# A minibinder against an IS110 family transposase

The starting design was a 67-residue, three-helix minibinder that laid its second and third helices across an IS110 family transposase from the Chryseobacterium group. All structures and outcomes here are computed predictions, not laboratory measurements.

Target: MLSVLPELNLQQLKIVFAEREKTIAAIKVFERTMENEMFLRKEVFGSVKAINRQTVKHLKKQFAMLDEKIKKLIREDEVLNKQQQLLKSIPGIGEITSDYLLMVTKGFTAFTNGRKFACYSGVAPFEHTSGTSIKGKTRVSHLADKKMKSLLHMVSLTAIKYDPELRDYYTRKKAEGKHTMLVLNNIKCKIVYRIFAVIQRESNFVNLQKFAA

Starting design: GFAKKMKKALKELKGLKNEKELDELMKKFLFLLDYYVYGDDSEEIEKLLDKFFEKFAEIIMKFPKKK

The predicted pose of the binder on its target:
Amino acid sequence: MLSVLPELNLQQLKIVFAEREKTIAAIKVFERTMENEMFLRKEVFGSVKAINRQTVKHLKKQFAMLDEKIKKLIREDEVLNKQQQLLKSIPGIGEITSDYLLMVTKGFTAFTNGRKFACYSGVAPFEHTSGTSIKGKTRVSHLADKKMKSLLHMVSLTAIKYDPELRDYYTRKKAEGKHTMLVLNNIKCKIVYRIFAVIQRESNFVNLQKFAA
Amino acid sequence: GFAKKMKKALKELKGLKNEKELDELMKKFLFLLDYYVYGDDSEEIEKLLDKFFEKFAEIIMKFPKKK
Repeated sequence: MLSVLPELNLQQLKIVFAEREKTIAAIKVFERTMENEMFLRKEVFGSVKAINRQTVKHLKKQFAMLDEKIKKLIREDEVLNKQQQLLKSIPGIGEITSDYLLMVTKGFTAFTNGRKFACYSGVAPFEHTSGTSIKGKTRVSHLADKKMKSLLHMVSLTAIKYDPELRDYYTRKKAEGKHTMLVLNNIKCKIVYRIFAVIQRESNFVNLQKFAA
Repeated sequence: GFAKKMKKALKELKGLKNEKELDELMKKFLFLLDYYVYGDDSEEIEKLLDKFFEKFAEIIMKFPKKK
């Protein structure tokens, strides 16, 4: 029997991740509904609100249990744990982002290069959308993982704060008159490149700019 | 909704006094984004989100580089 234990761990990660995503989506549905109805009728809304608050409380407990199970799966798997440490060596990538990266890439078995991942995360099309491919941009953006896109946005902000190379890049491009969102998108592309570089080389990220800048 | 929460976050961002408050707001904003992630979005919401990222970048660059 070949590779049963590693494949079982990835299958468990996929299943627990899918349940976690369903759980948080449900939480947000109930929270939106309660927010929208609080302005209508207090007596009727009050009884439904109490029921829904208890449902949300249960779902939040379930989310925490699923999240802890994901963290344990990553921590106890030698390959996934090493990949997490490599990812966290990149400035701006912490536990939340590295967990999500491992979940969506399935330990980097689902995405072996950064180009496909950039499309998945909604990053890549902006550099070529100045051409004629308007519909192509819309389709990629619609199919993109909104959570991964949001996390990469936050990583790009953290990078211009703490990463001397990317901060200097941002400063230079702004001095050239480039629009902020274009510059941040390019920084997200550079971060995706760094992600796949550390995974492929199996070595920590090294930021040589911290000695020059 | 998300638009109301974003307007509150923008007001907090404009009123920041120090780098510690910026770090706290960045953590808060990460969780606020889940309302966008798991909700229906529109071109209006996407434009509002872009404005917030632009303002975040502007404010971050006012603080000195630290290692």

Binder M26, F29, L33, F53 and I60 covered a largely hydrophobic stretch around target M154 and L157. Binder E19 and D23 paired with target K161, while the loop after helix 2 ran past target K146. Each variant was compared with the template, the best design so far, and its changes were carried forward only if it became the new template.

## The rim of the interface

With F29N, E46D and K65R, predicted affinity decreased sharply. N29 hardly reached target M154, which the phenylalanine had covered, and R65 kept target R167 but lost P164 and the salt bridge to D168. D46 gave up only a marginal contact. Putting a small amide against methionine plausibly cost hydrophobic burial.

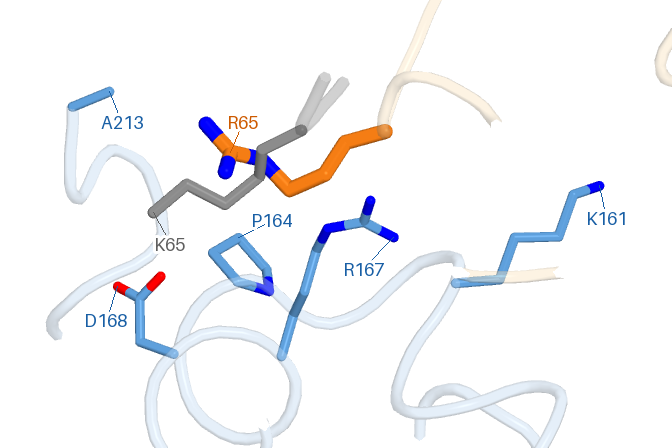
K65R near target P164, R167 and D168, with the old side chain gray, the new orange and the target blue. These views use one predicted model apiece and draw its polar contacts as dashes; some don't hold up in repeat predictions, and the text doesn't count them.

Y36E with M61S made the modelled interface deteriorate badly. The binder shifted, and E36 exchanged the tyrosine's contacts with target K146 for a salt bridge to K28. Serine was too short to fill methionine's place against target I160, R167 and Y170.

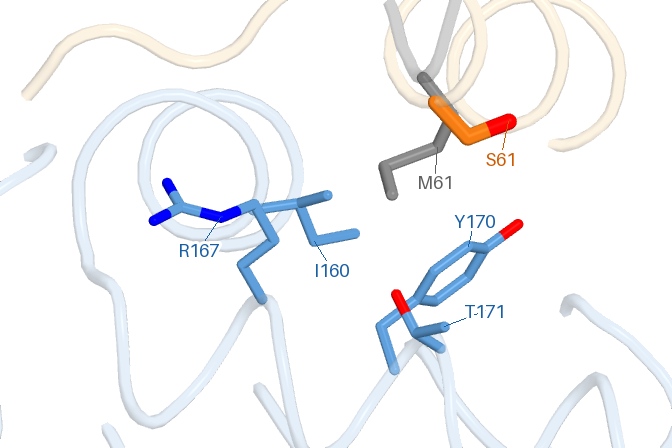
M61S beside target I160, R167 and Y170.

The pair D23P and E54D was predicted to impair binding severely. Proline removed the salt bridge to target K161 and the hydrogen bond to Y162, and may have strained helix 2. The shorter D54 only grazed target T180 and M181.

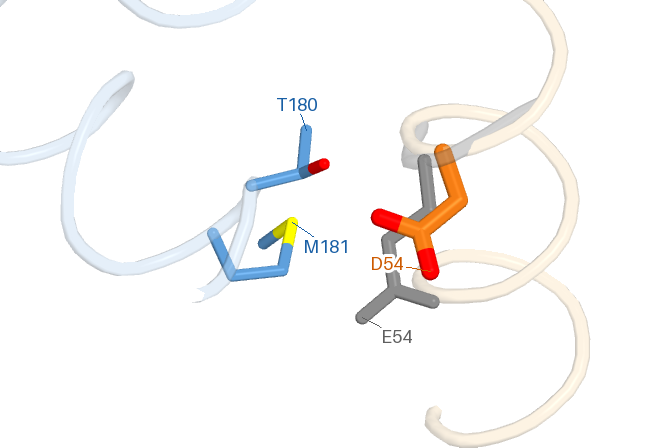
E54D beside target T180 and M181.

## The end of helix 2 and the following loop

Y35L and K67E brought a large decrease in predicted affinity. The tyrosine had lain against target K28 and hydrogen-bonded to E31; leucine, with no hydroxyl, settled against I24 instead. Binder position 67 had no lasting contact in either form.

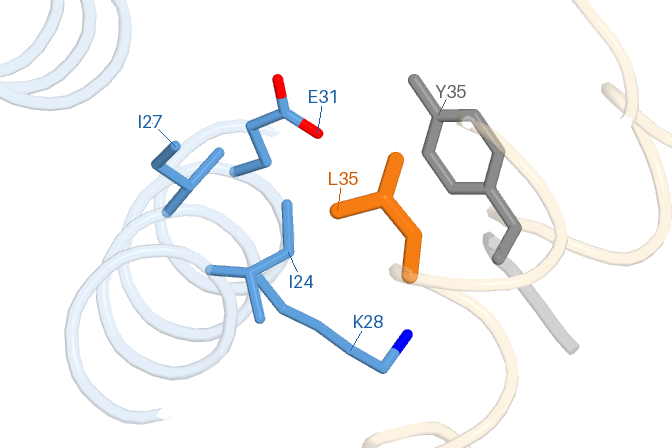
Y35L among target I24, K28 and E31.

After Y36F and D41N, the modelled interface deteriorated. F36 preserved the tyrosine's contacts with target K146, but N41 reduced a salt bridge with that lysine to a hydrogen bond. The lost charge is a plausible cause, though several distant contacts also disappeared.

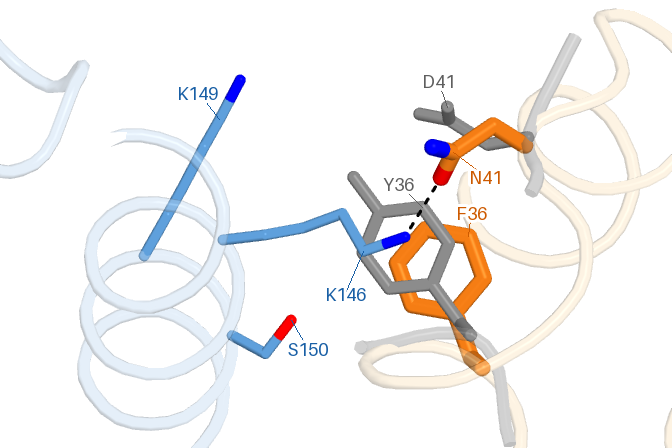
Y36F and D41N near target K146.

D34Y with G39K was predicted to improve binding, and this variant became the template. D34 had formed a salt bridge with target K147. Y34 instead lay against target I96 and Y100 and hydrogen-bonded to R20 and D67, while its backbone bonded to K147. A hydrophobic ring with a polar tip seems suited to this mixed pocket. K39 kept a backbone bond to target K146 and added contact with D145, so either change could have contributed.

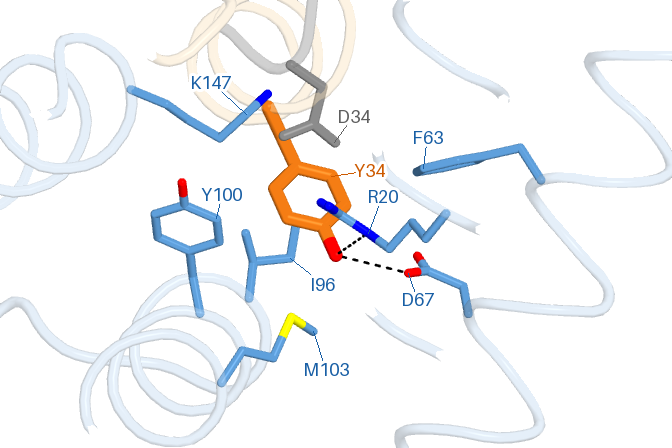
D34Y among target R20, D67, I96 and Y100, with the old binder laid onto the new pose.

## The central hydrophobic surface

When L33Y and D50F were introduced, predicted affinity decreased steeply. Neither ring found a new partner: Y33 still met target S150 and M154, and F50 still met M181. Binder M26 lost target M154 and Y34 lost its bond to D67, suggesting that the added bulk disturbed the fit.

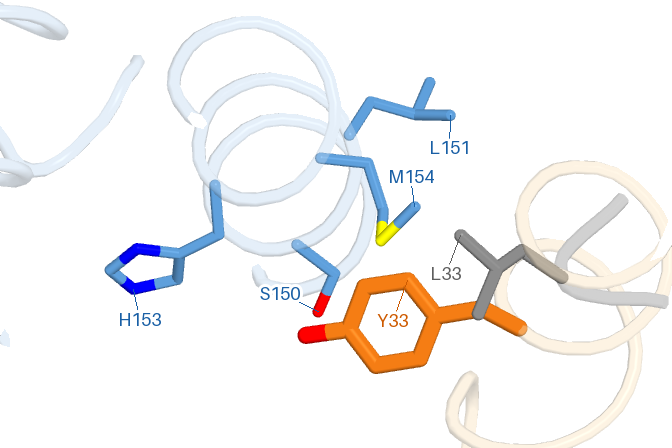
L33Y against target S150 and M154.

Combining L30A, Y34F and E54Q was predicted to impair binding greatly. Alanine left target I96 and scarcely reached M154, both of which leucine had covered. F34 stayed against target I96 and Y100 but could not hydrogen-bond to R20 or D67. Q54 kept the glutamate's contacts, making the other two changes likelier causes.

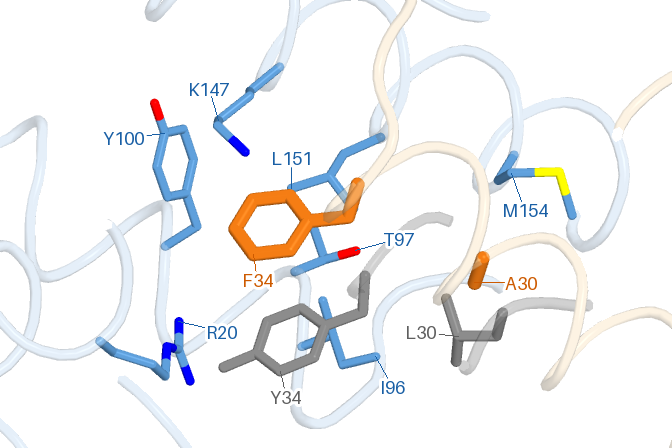
Y34F and L30A near target R20, I96, Y100 and M154.

The modelled interface deteriorated with F29L and F53Y. L29 still touched target M154, though with a smaller side chain. Y53 kept target H153 and reached M181, but lost the phenylalanine's contacts with S150 and L157.

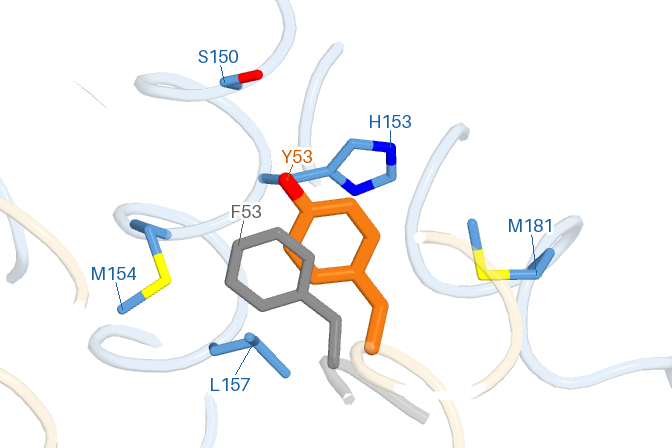
F53Y near target S150, H153, L157 and M181.

With K4M, F31Y and F53Y, predicted affinity increased, and all three changes entered the template. This time Y53 retained target S150, H153 and L157 while adding M181. Binder positions 4 and 31 made no lasting target contact before or after, yet binder F2, Y36 and Y38 newly engaged target R32. The contacts do not single out a cause, and the two results with F53Y suggest that its value depended on the accompanying changes.

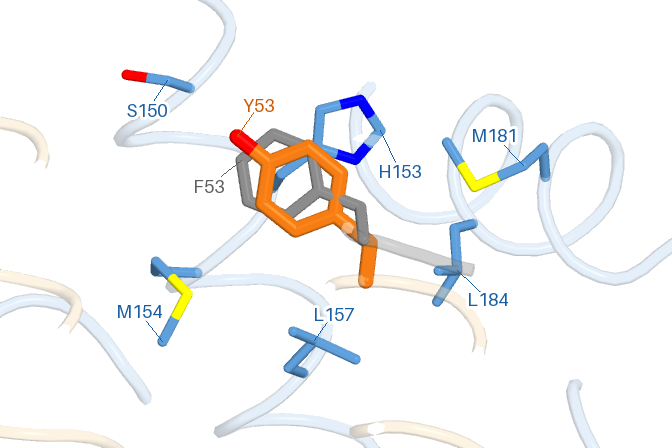
F53Y among target S150, H153, L157 and M181.

## Helix 3 and the loop before it

L49I and D50Y were predicted to impair binding. I49 lost a faint contact with target S150, whereas Y50 kept M181 and added a hydrogen bond to K149. That gain may have been outweighed by the loss of binder F2, Y36 and Y38 from target R32.

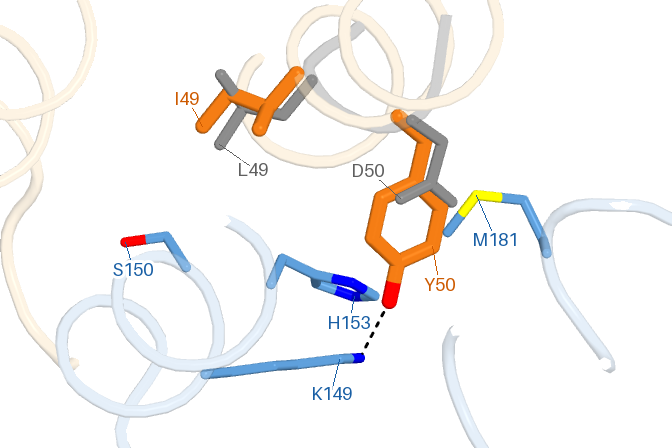
D50Y and L49I near target K149, S150 and M181.

Under L30G, E46Y and E54P, the modelled interface deteriorated markedly. The binder moved, glycine abandoned leucine's packing against target I96 and most of it against M154, and Y46 lost the salt bridge to K149. P54 still touched target T180 and M181, but proline and glycine both tend to destabilize helices.

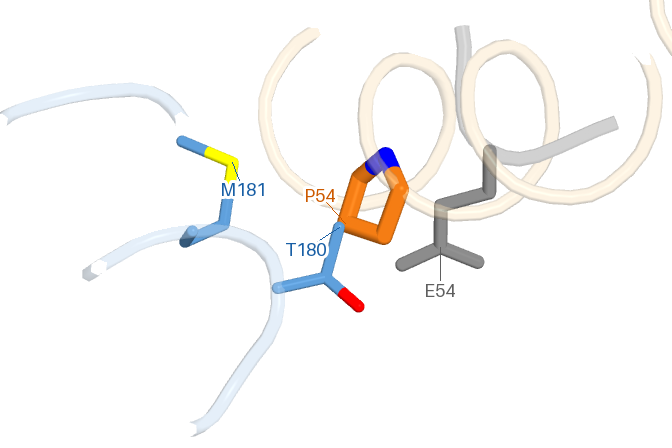
E54P beside target T180 and M181.

Predicted affinity decreased with Y38W and Y53V. Tryptophan kept target I24 and K28 and added A25, but gave up R32 and the tyrosine's hydrogen bond to E31. The smaller V53 retained target H153, L157 and M181 but no longer reached S150.

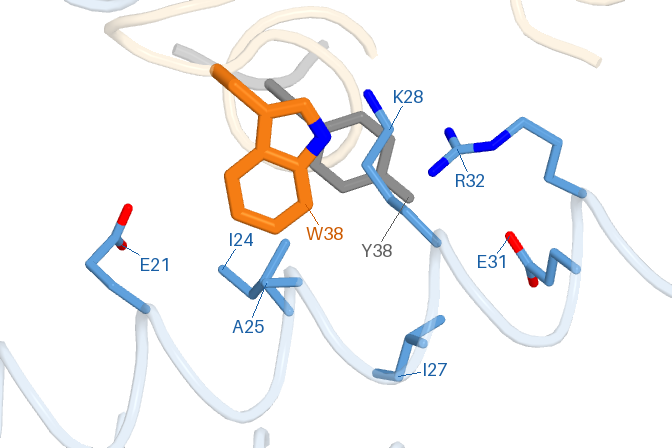
Y38W among target I24, A25, K28, E31 and R32.

Y38Q with I60M was also predicted to impair binding. Glutamine only brushed nearby lysines, where the ring had spanned target I24, K28 and R32 and bonded to E31. M60 kept target L157 and K161 but lost I160, which binder M61 picked up.

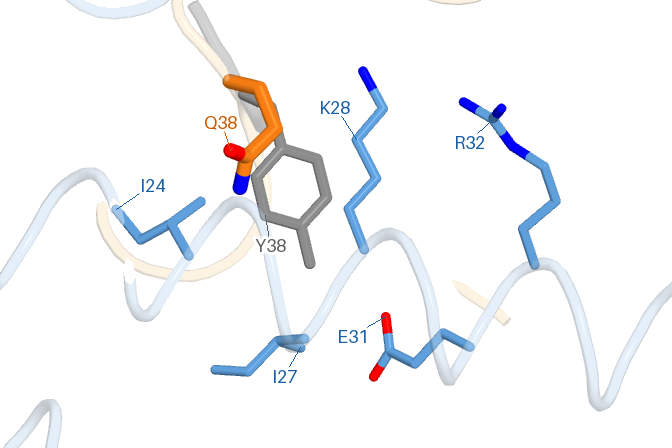
Y38Q near target I24, K28, E31 and R32.

## Around target K161 and the Y34 pocket

I60E and F63A produced a large deterioration of the modelled interface. E60 formed a salt bridge with target K161 but surrendered the hydrophobic contacts with L157 and I160. The binder repositioned, and its E19 and L22 lost their packing against that lysine. Binder F63 had only skimmed target R167, and alanine made no lasting contact.

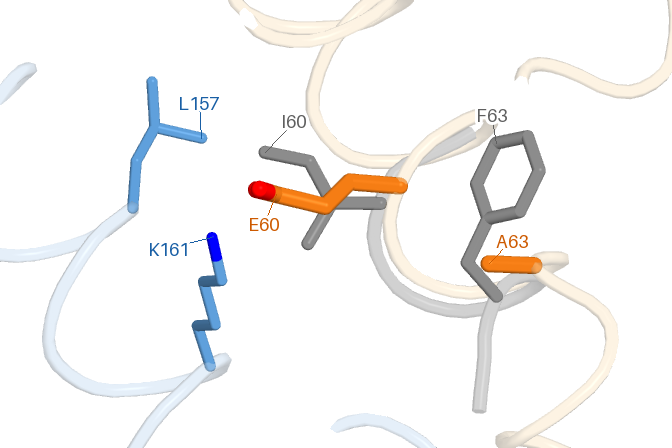
I60E near target L157 and K161, with the old binder laid onto the new pose.

For D23E with F63A, predicted affinity decreased heavily. Despite keeping its charge, E23 held neither target K161 nor Y162, and binder E19 lost its salt bridge as the binder shifted. Aspartate's length may matter, but both variants carrying F63A moved, so that phenylalanine might support the binder's own fold.

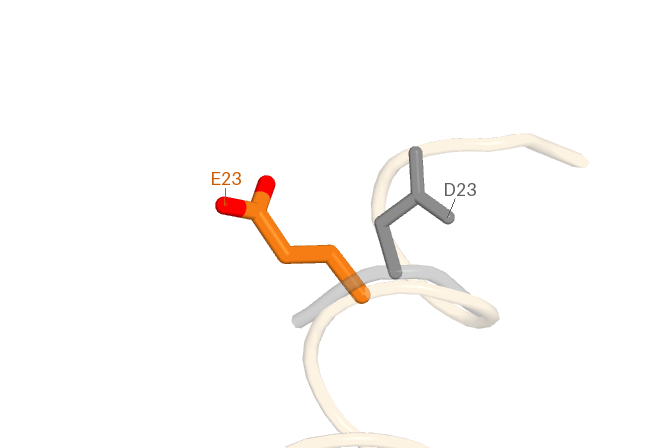
D23E, with the old binder laid onto the new pose and no target residue close enough to draw.

Together, Y34M, Y38D and D50W were predicted to impair binding. M34 kept target I96, Y100 and L151 but lost the hydrogen bonds to R20 and D67, although binder Y35 took up R20. D38 retained only a glancing contact with target K28, and W50, like the aspartate, met just M181.

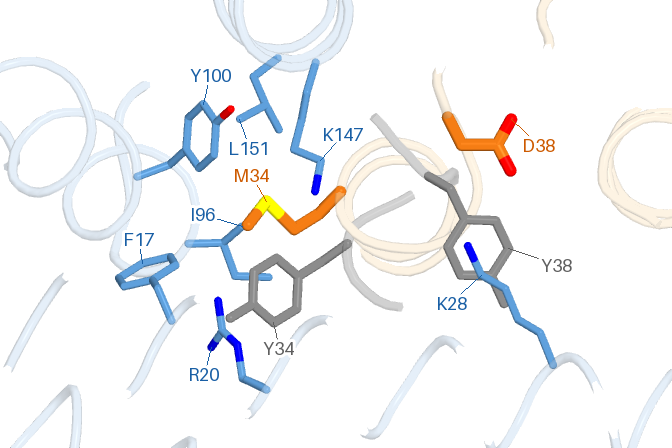
Y34M and Y38D near target R20, K28, I96 and Y100.

## The resulting design

The best design carried K4M, F31Y, D34Y, G39K and F53Y. Its interface was modelled with confidence, and its predicted affinity exceeded that of the start.

Final design: GFAMKMKKALKELKGLKNEKELDELMKKFLYLLYYYVYKDDSEEIEKLLDKFYEKFAEIIMKFPKKK

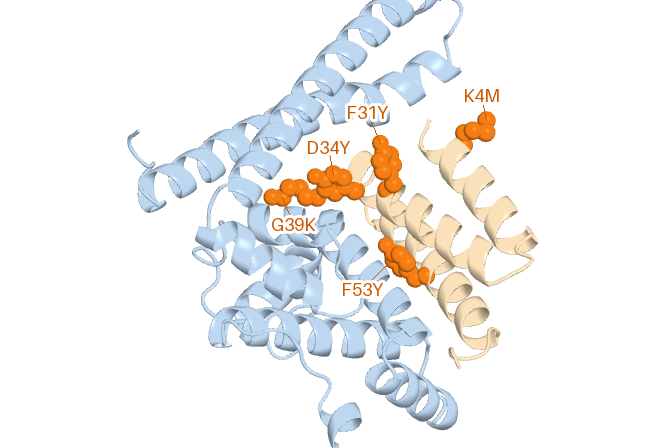
The final complex, with the target pale blue, the binder pale orange and the changed side chains as orange spheres.

## What this target wants

Since changes always came in groups, preferences at single positions remain inferences. The predictions favor a hydrophobic center, with binder M26, F29, L30, L33, I60 and M61 covering target I96, M154, L157 and Y170, and an aromatic ring at 53 beside target H153. They favor tyrosine at binder positions 34 and 38, where the ring packs and the hydroxyl reaches target R20 and D67, or E31, respectively. At the rim they favor acidic groups facing target lysines: E19 and D23 for K161, and E46 for K149.

The predictions argue against small or polar replacements in the hydrophobic center, proline or glycine within helices, large rings at binder positions 33 and 50, and trimming binder F63. A new salt bridge did not rescue variants that gave up packing to make it.